# Designing a nanobody against a Moraxella antidote protein

A tyrosine, with its aromatic ring and hydrogen-bonding hydroxyl, sits on a helix near the N-terminus of the target, a putative addiction module antidote protein from Moraxella. Phenylalanines and acidic residues lie close by.

Target sequence: MKTPTEFNVFDYFDTDDEILDYLNDCYNDADERLFVSAIGHLMKKKGVAEVSRLTGLNRESLYKTINGTTSPSWDTMMRILKALDIGFTIKFNQHDACHAYNA

Starting nanobody (VHH): DVQLQASGGGSVQAGGSLRLSCVASQNIFDGGVSGWYRQVPGSQRERVALIALRRTTYAGSVEGRFTISRDNAKNSIYLQMNNLKPEDSAVYYCRAANGYEYWGQGTQVTVSS

This is the structural model for those sequences.
Amino acid sequence: MKTPTEFNVFDYFDTDDEILDYLNDCYNDADERLFVSAIGHLMKKKGVAEVSRLTGLNRESLYKTINGTTSPSWDTMMRILKALDIGFTIKFNQHDACHAYNA
Amino acid sequence: DVQLQASGGGSVQAGGSLRLSCVASQNIFDGGVSGWYRQVPGSQRERVALIALRRTTYAGSVEGRFTISRDNAKNSIYLQMNNLKPEDSAVYYCRAANGYEYWGQGTQVTVSS
């Protein structure tokens, strides 16, 4: 019988590119909760106390994000992303059928 | 408790193909991380292929030759191995982590030149 261990998906990736690919997949999923959950796992890996120090957010608020029980405000999410050194570039999505509508 | 049963190994000549199967006693492959690892005696286990969410990743040495897949209805993951080489000979283990970590008992793959 195996002893229960806490699961963190980021313990299974070997490279930063694999981490980034997973984050992008979560962000682009129809289920908005996946990205927030993935960010929660990264906060736990970096250390919740350190993220609290960098963001100025209390640990209780950060644990709600880690546990997936609430959706954080945009301000909260942006502070957390900055503390994790995560940025993103805004782009338009590609559309396979755009030429079909020009006629 | 969840158990993983790996099968499908065997002996094959270089250039051949094999398909490994890993069946779970419960539905554990629909989340978390799942994959295949291999071990040659005297070496550490190495990652061969992985599924996380909907993305697959492969070790460089097997990319283009091996394909991991998942069938949640059958509680199974698979590894299709094409164009096998003698250096692919190893015991292959399936792994799943979804709440807890589980390993299969392994299945031997032997590729002769």

The structures and binding effects described here all come from computation, and none has been measured. Residues are numbered sequentially along each chain, without an antibody numbering scheme. Each design is made from, and compared with, the best one so far, called the parent. The starting nanobody has no reliably modelled position on the target.

## Design 1

Q: What happens when the binder changes from V to L at position 33 in CDR1, R to H at position 54 in CDR2 and A to L at position 97 in CDR3?

A: The result is a predicted loss, and the starting nanobody remains the parent. Neither molecule is placed reliably on the target, so contacts cannot explain the difference.

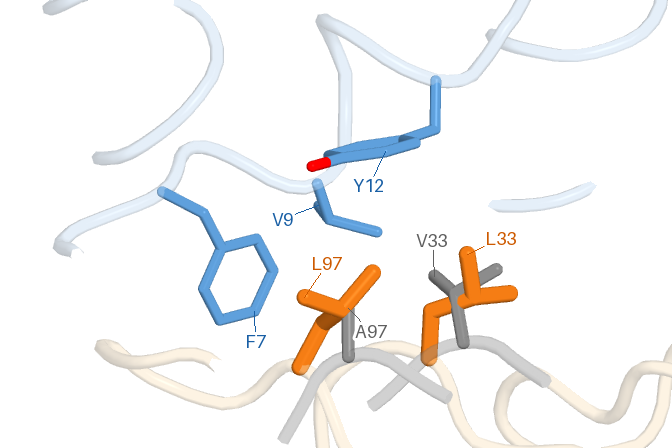
V to L at position 33 and A to L at position 97, with old side chains in gray, new ones in orange and target F7, V9 and Y12 in blue. In every panel, a dashed line is a polar contact in that particular model; some don't hold up in repeat predictions, and the text doesn't count them.

## Design 2

Q: What follows from G to T at position 32 in CDR1, with E to V at position 101 and Y to M at position 102 in CDR3?

A: This design is less likely to bind, by the model, and is dropped. The mutations remove a flexible glycine, a charge and an aromatic ring, but with both complexes uncertain, the cause stays open.

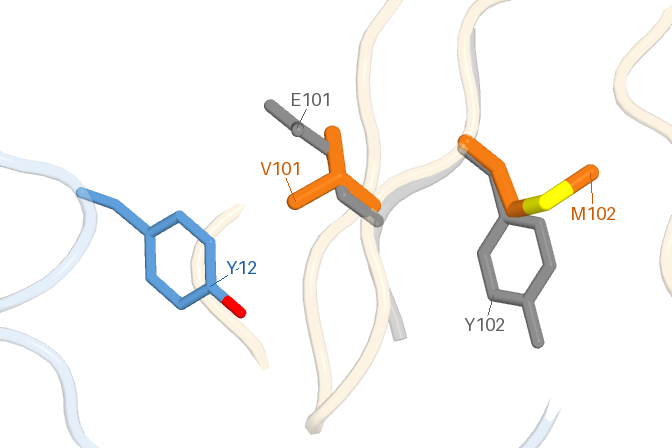
E to V at position 101 and Y to M at position 102 near target Y12, with the old binder laid onto the new pose.

## Design 3

Q: How does T to I at position 57 in CDR2 fare?

A: It brings a large predicted gain and becomes the parent. The nanobody now has a well-defined position, with its I57 resting against target F13 and E18. Isoleucine keeps the branched shape of threonine but replaces the hydroxyl with hydrocarbon, which plausibly suits the phenylalanine ring and the nonpolar stem of the glutamate.

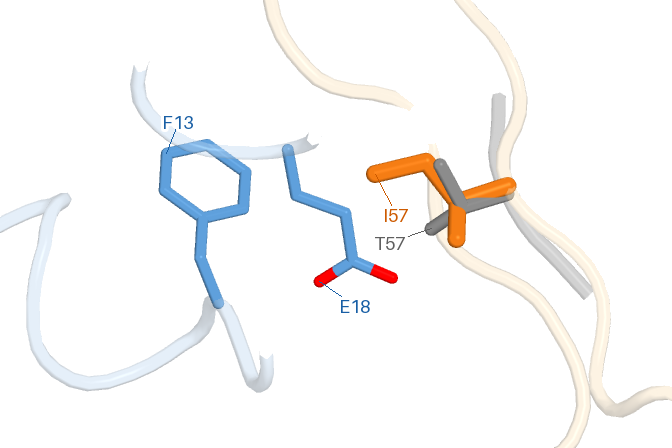
T to I at position 57, beside target F13 and E18.

## Design 4

Q: What is the effect of L to M at position 50 and A to L at position 52 in CDR2, plus A to Y at position 97 in CDR3?

A: The predicted effect is strongly negative, so the parent stays. In the parent, binder L50 lies against target Y12, binder A52 against target F13 and Y22, and binder A97 against target F7 and Y12. The variant loses its defined placement. Larger residues may not fit where the alanines meet these rings, though no single mutation can be blamed.

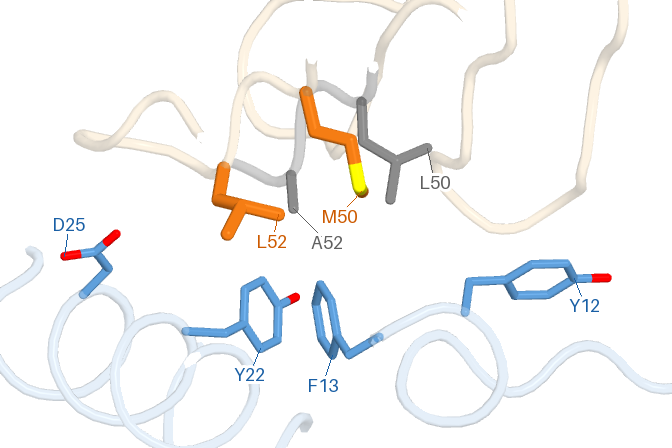
A to L at position 52 and L to M at position 50, with target Y12, F13, Y22 and D25.

## Design 5

Q: What about G to V at position 32 in CDR1, with L to T at position 53 and I to E at position 57 in CDR2?

A: The combination is far inferior by the score and is discarded. The parent's G32 only grazes target F7, its L53 nestles against target D25, C26 and L34, and its I57 meets target F13 and E18. No dependable complex emerges for the variant. Making both CDR2 residues polar could weaken their packing, and the new glutamate might also repel target E18.

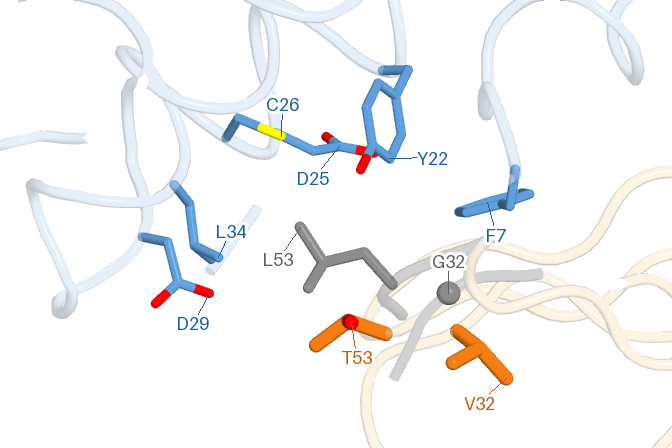
L to T at position 53 and G to V at position 32, with the variant laid onto the earlier design's pose near target F7, Y22, D25, C26, D29 and L34.

## Design 6

Q: What does I to Q at position 57 in CDR2 do alone?

A: It causes a large predicted loss, and isoleucine is retained. The parent's packing against target F13 and E18 gives way to an uncertain complex. Glutamine is uncharged, so repulsion is not needed for a loss here. Threonine and glutamine both do much worse than isoleucine, suggesting that this position needs a hydrophobic side chain.

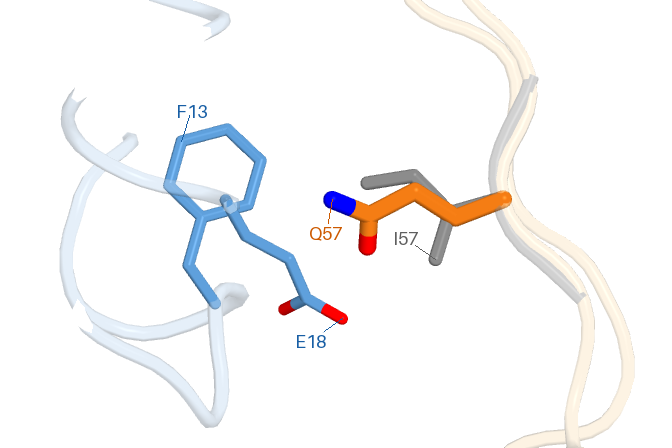
I to Q at position 57 near target F13 and E18, with the variant laid onto the earlier design's pose.

## Design 7

Q: How does the binder respond to A to G at position 52 and L to R at position 53 in CDR2, with E to T at position 101 in CDR3?

A: By the model, it is much less likely to bind, and the parent stands. The variant cannot be positioned with confidence. Glycine removes the methyl group that meets target F13 and Y22, while arginine puts a charge where leucine meets target D25, C26 and L34. Threonine replaces a glutamate that hydrogen-bonds to target Y12. Any of these could contribute.

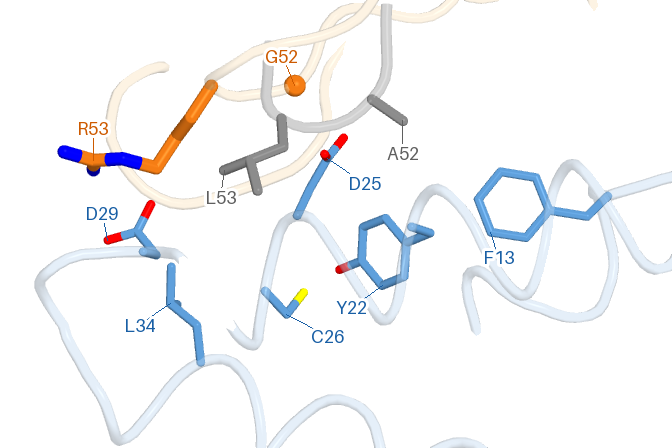
L to R at position 53 and A to G at position 52, with target F13, Y22, D25, C26, D29 and L34.

## Design 8

Q: What comes of L to V at position 53 in CDR2?

A: The design is predicted to bind much more weakly, so leucine stays. Binder L53 reaches target D25, C26 and L34, whereas valine lies against target Y22 and D25. Both side chains are hydrophobic, so the likely difference is reach and shape: the shorter valine no longer meets target C26 or L34.

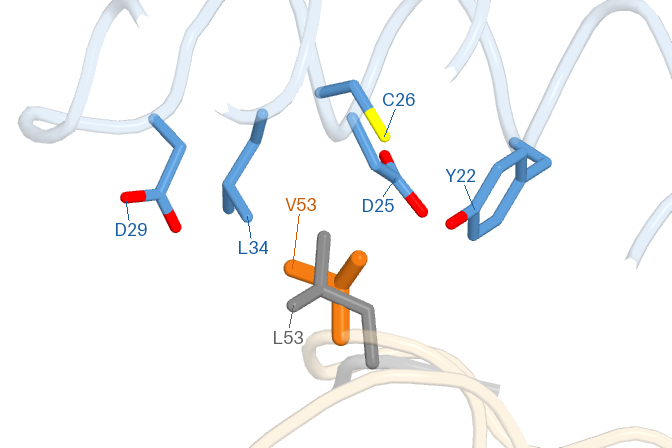
L to V at position 53, with target Y22, D25, C26, D29 and L34.

## Design 9

Q: What is the effect of A to G at position 97 in CDR3?

A: The predicted effect is positive, and this design, carrying I57 and G97, becomes the parent. Alanine's packing against target F7 and Y12 is replaced by a hydrogen bond from the glycine backbone to target Y12. Elsewhere, binder L53 gains contact with target Y22, and binder E101 with target T5. Removing the methyl group may let the loop settle more closely against the target.

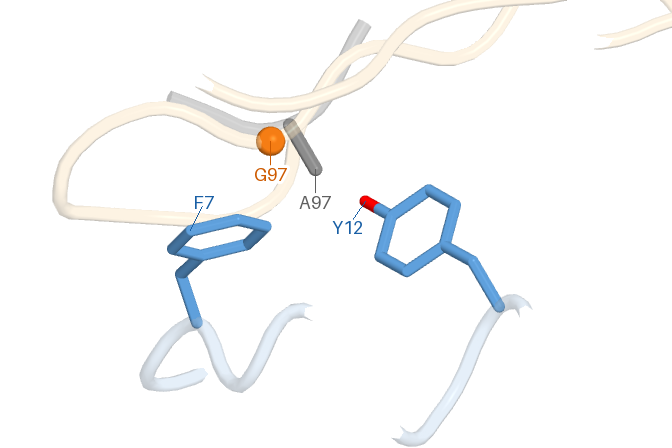
A to G at position 97, beside target F7 and Y12.

## Design 10

Q: What happens with R to I at position 55 in CDR2, together with G to P at position 97 and Y to S at position 100 in CDR3?

A: A large predicted loss follows, and none is kept. Binder R55 forms salt bridges with target D21 and D25; isoleucine touches both, and target Y22, but cannot pair with their charges. Proline gives up the backbone hydrogen bond and only brushes target F7 and Y12, while serine loses the tyrosine's contact with target P4.

Backbone hydrogen bonds from binder G99 to target F7 and from binder E101 to target T5 also disappear, as does the packing against T5. New contacts between binder R54 and target D25 do not make up the difference. The damage may come from either loop or both.

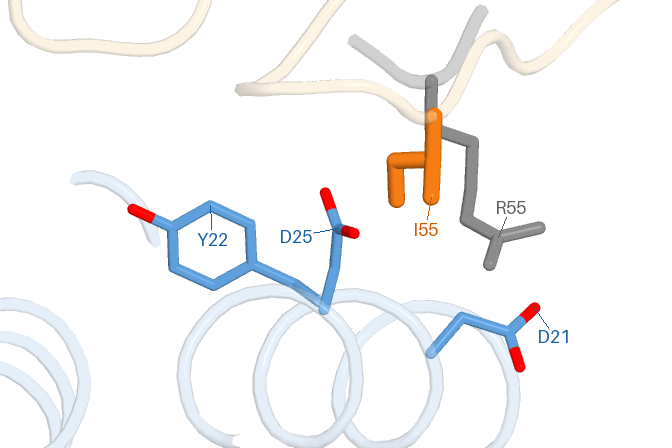
R to I at position 55, with target D21, Y22 and D25.

## Design 11

Q: How does R to K at position 55 in CDR2 compare with the parent?

A: It is inferior by the score, so arginine remains. Lysine packs and forms a salt bridge with target D25 but loses target D21, and binder L53 loses target Y22. Charge alone seems insufficient: the broad guanidinium group of arginine probably spans the aspartates better than lysine's compact amino group.

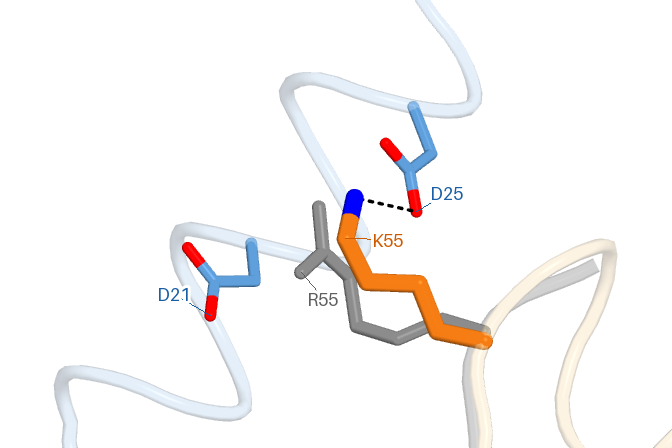
R to K at position 55, beside target D21 and D25.

## Design 12

Q: What does T to K at position 56 in CDR2 do?

A: Predicted binding is about the same, and the parent is kept. Neither side chain makes lasting contact with the target. Binder L53 loses target Y22 here too, which suggests that this contact is not decisive by itself.

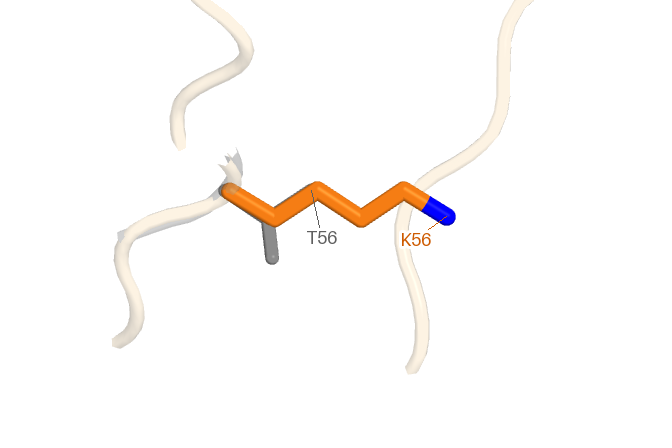
T to K at position 56, with no target residue close enough to draw.

## Design 13

Q: What follows from Y to F at position 58 in CDR2?

A: The predicted effect is neutral, leaving the parent in place. Neither ring engages the target consistently, so the lost hydroxyl probably has little role at the interface.

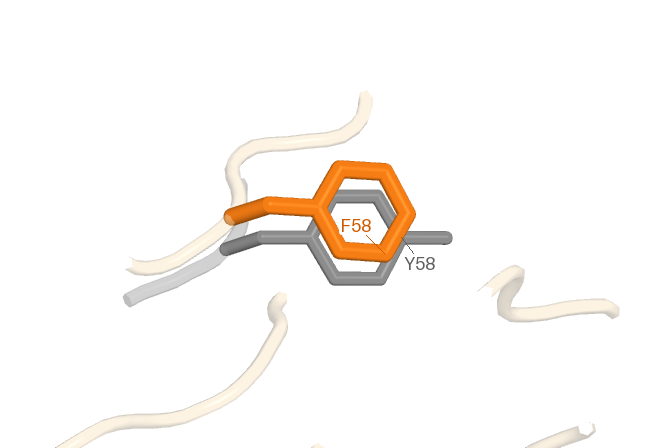
Y to F at position 58, with no target residue near enough to show.

## Design 14

Q: How does R to W at position 55 in CDR2 fare?

A: The nanobody is predicted to bind far more weakly, and the mutation is dropped. Tryptophan lies against target F13 and Y22, giving up the salt bridges to target D21 and D25. Binder A52 loses target F13 and binder L53 loses target Y22, as though the large ring were displacing its neighbours. Lysine, which keeps part of the charge pairing, costs less, so those salt bridges probably matter more than added aromatic contact.

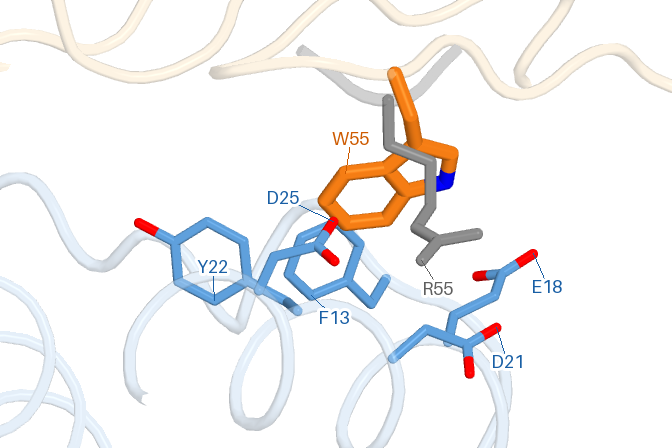
R to W at position 55, with target F13, E18, D21, Y22 and D25.

## Design 15

Q: What comes of N to L at position 98 in CDR3?

A: By the model, binding is about as likely as before, and asparagine stays. Either residue only skims target F7, so the added hydrophobic surface seems to find little use. Binder Y100 gains contact with target E6, without a clear predicted benefit.

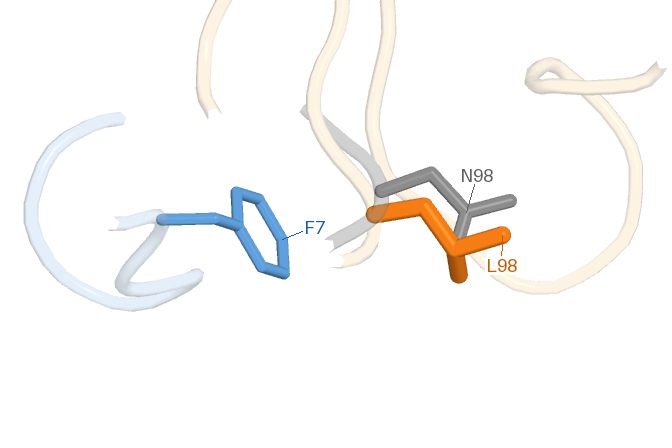
N to L at position 98, beside target F7.

## Design 16

Q: What happens with L to R at position 50 in CDR2?

A: The predicted loss is large, and leucine is retained. Binder L50 rests against target Y12 and F13, whereas the arginine variant has no trustworthy placement. Although acidic target residues are nearby, this position faces aromatic rings, where burying a long charged side chain is probably costly.

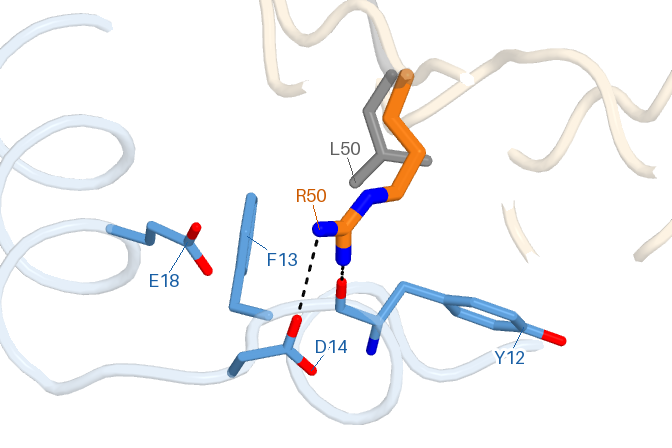
L to R at position 50, with target Y12, F13, D14 and E18.

## Design 17

Q: What is the effect of T to K at position 56 and Y to F at position 58 in CDR2, combined with G to K at position 99 in CDR3?

A: This design is predicted to bind more tightly, and all three mutations are carried forward. Binder K56 and F58 make no lasting target contact, and K99 keeps glycine's backbone hydrogen bond to the backbone of target F7. Binder G97 loses its hydrogen bond to target Y12, and binder E101 comes near the like-charged target D11, so the contacts do not explain the gain.

The CDR2 mutations are each neutral alone, which points to position 99 or to the combination, but K99 is never tested separately. Added positive charge may suit this acidic target.

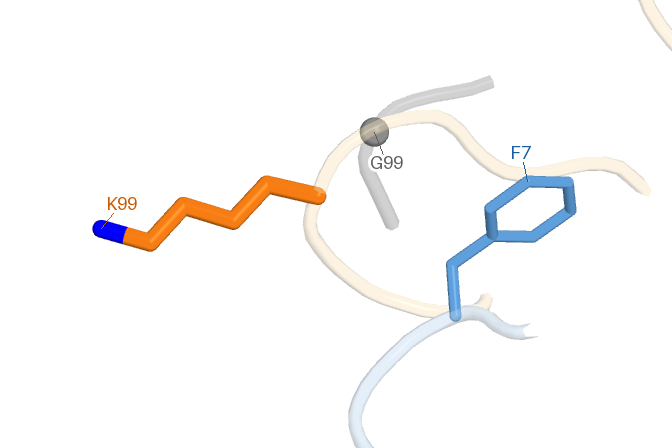
G to K at position 99, beside target F7.

## The best design and what the target wants

Design 17 is the best overall. It differs from the start by I57, G97, K56, F58 and K99, has a confidently modelled interface, and represents a large predicted gain.

Final sequence: DVQLQASGGGSVQAGGSLRLSCVASQNIFDGGVSGWYRQVPGSQRERVALIALRRKIFAGSVEGRFTISRDNAKNSIYLQMNNLKPEDSAVYYCRAGNKYEYWGQGTQVTVSS

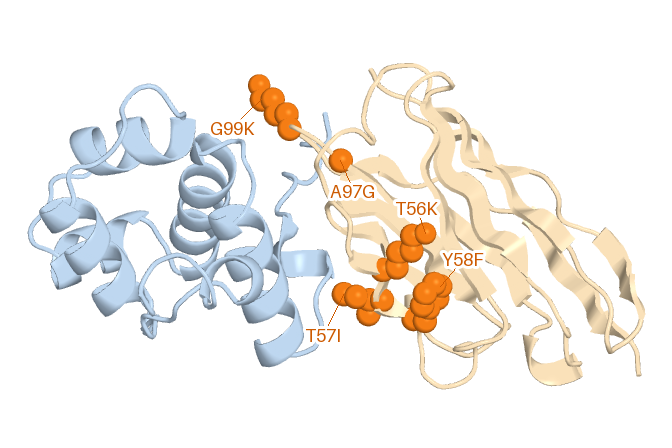
The whole final complex, with the target in pale blue, the binder in pale orange and side chains that differ from the start as orange spheres.

The predictions favor well-fitted hydrophobic side chains over the target's aromatic patch of F7, Y12, F13 and Y22. Binder V33, L50, A52 and I57 cover it, with the clearest evidence for isoleucine at position 57. At position 53, they favor leucine, which reaches target C26 and L34.

Along the acidic edge, they favor arginine at binder position 55, paired with target D21 and D25. The binder's framework R47 similarly pairs with target D14 and E18, and its R95 lies against target Y12, though neither is tested by mutation. In CDR3, glycine is preferred to alanine at position 97. The backbones of binder K99 and E101 hydrogen-bond to those of target F7 and T5, and binder Y100 covers target P4.

The predictions argue against a polar residue at binder position 57, arginine at 50, the shorter valine at 53 and replacing the arginine at 55. Bulky residues at 52 or 97 and proline at 97 also look risky, although that evidence comes only from combined mutations.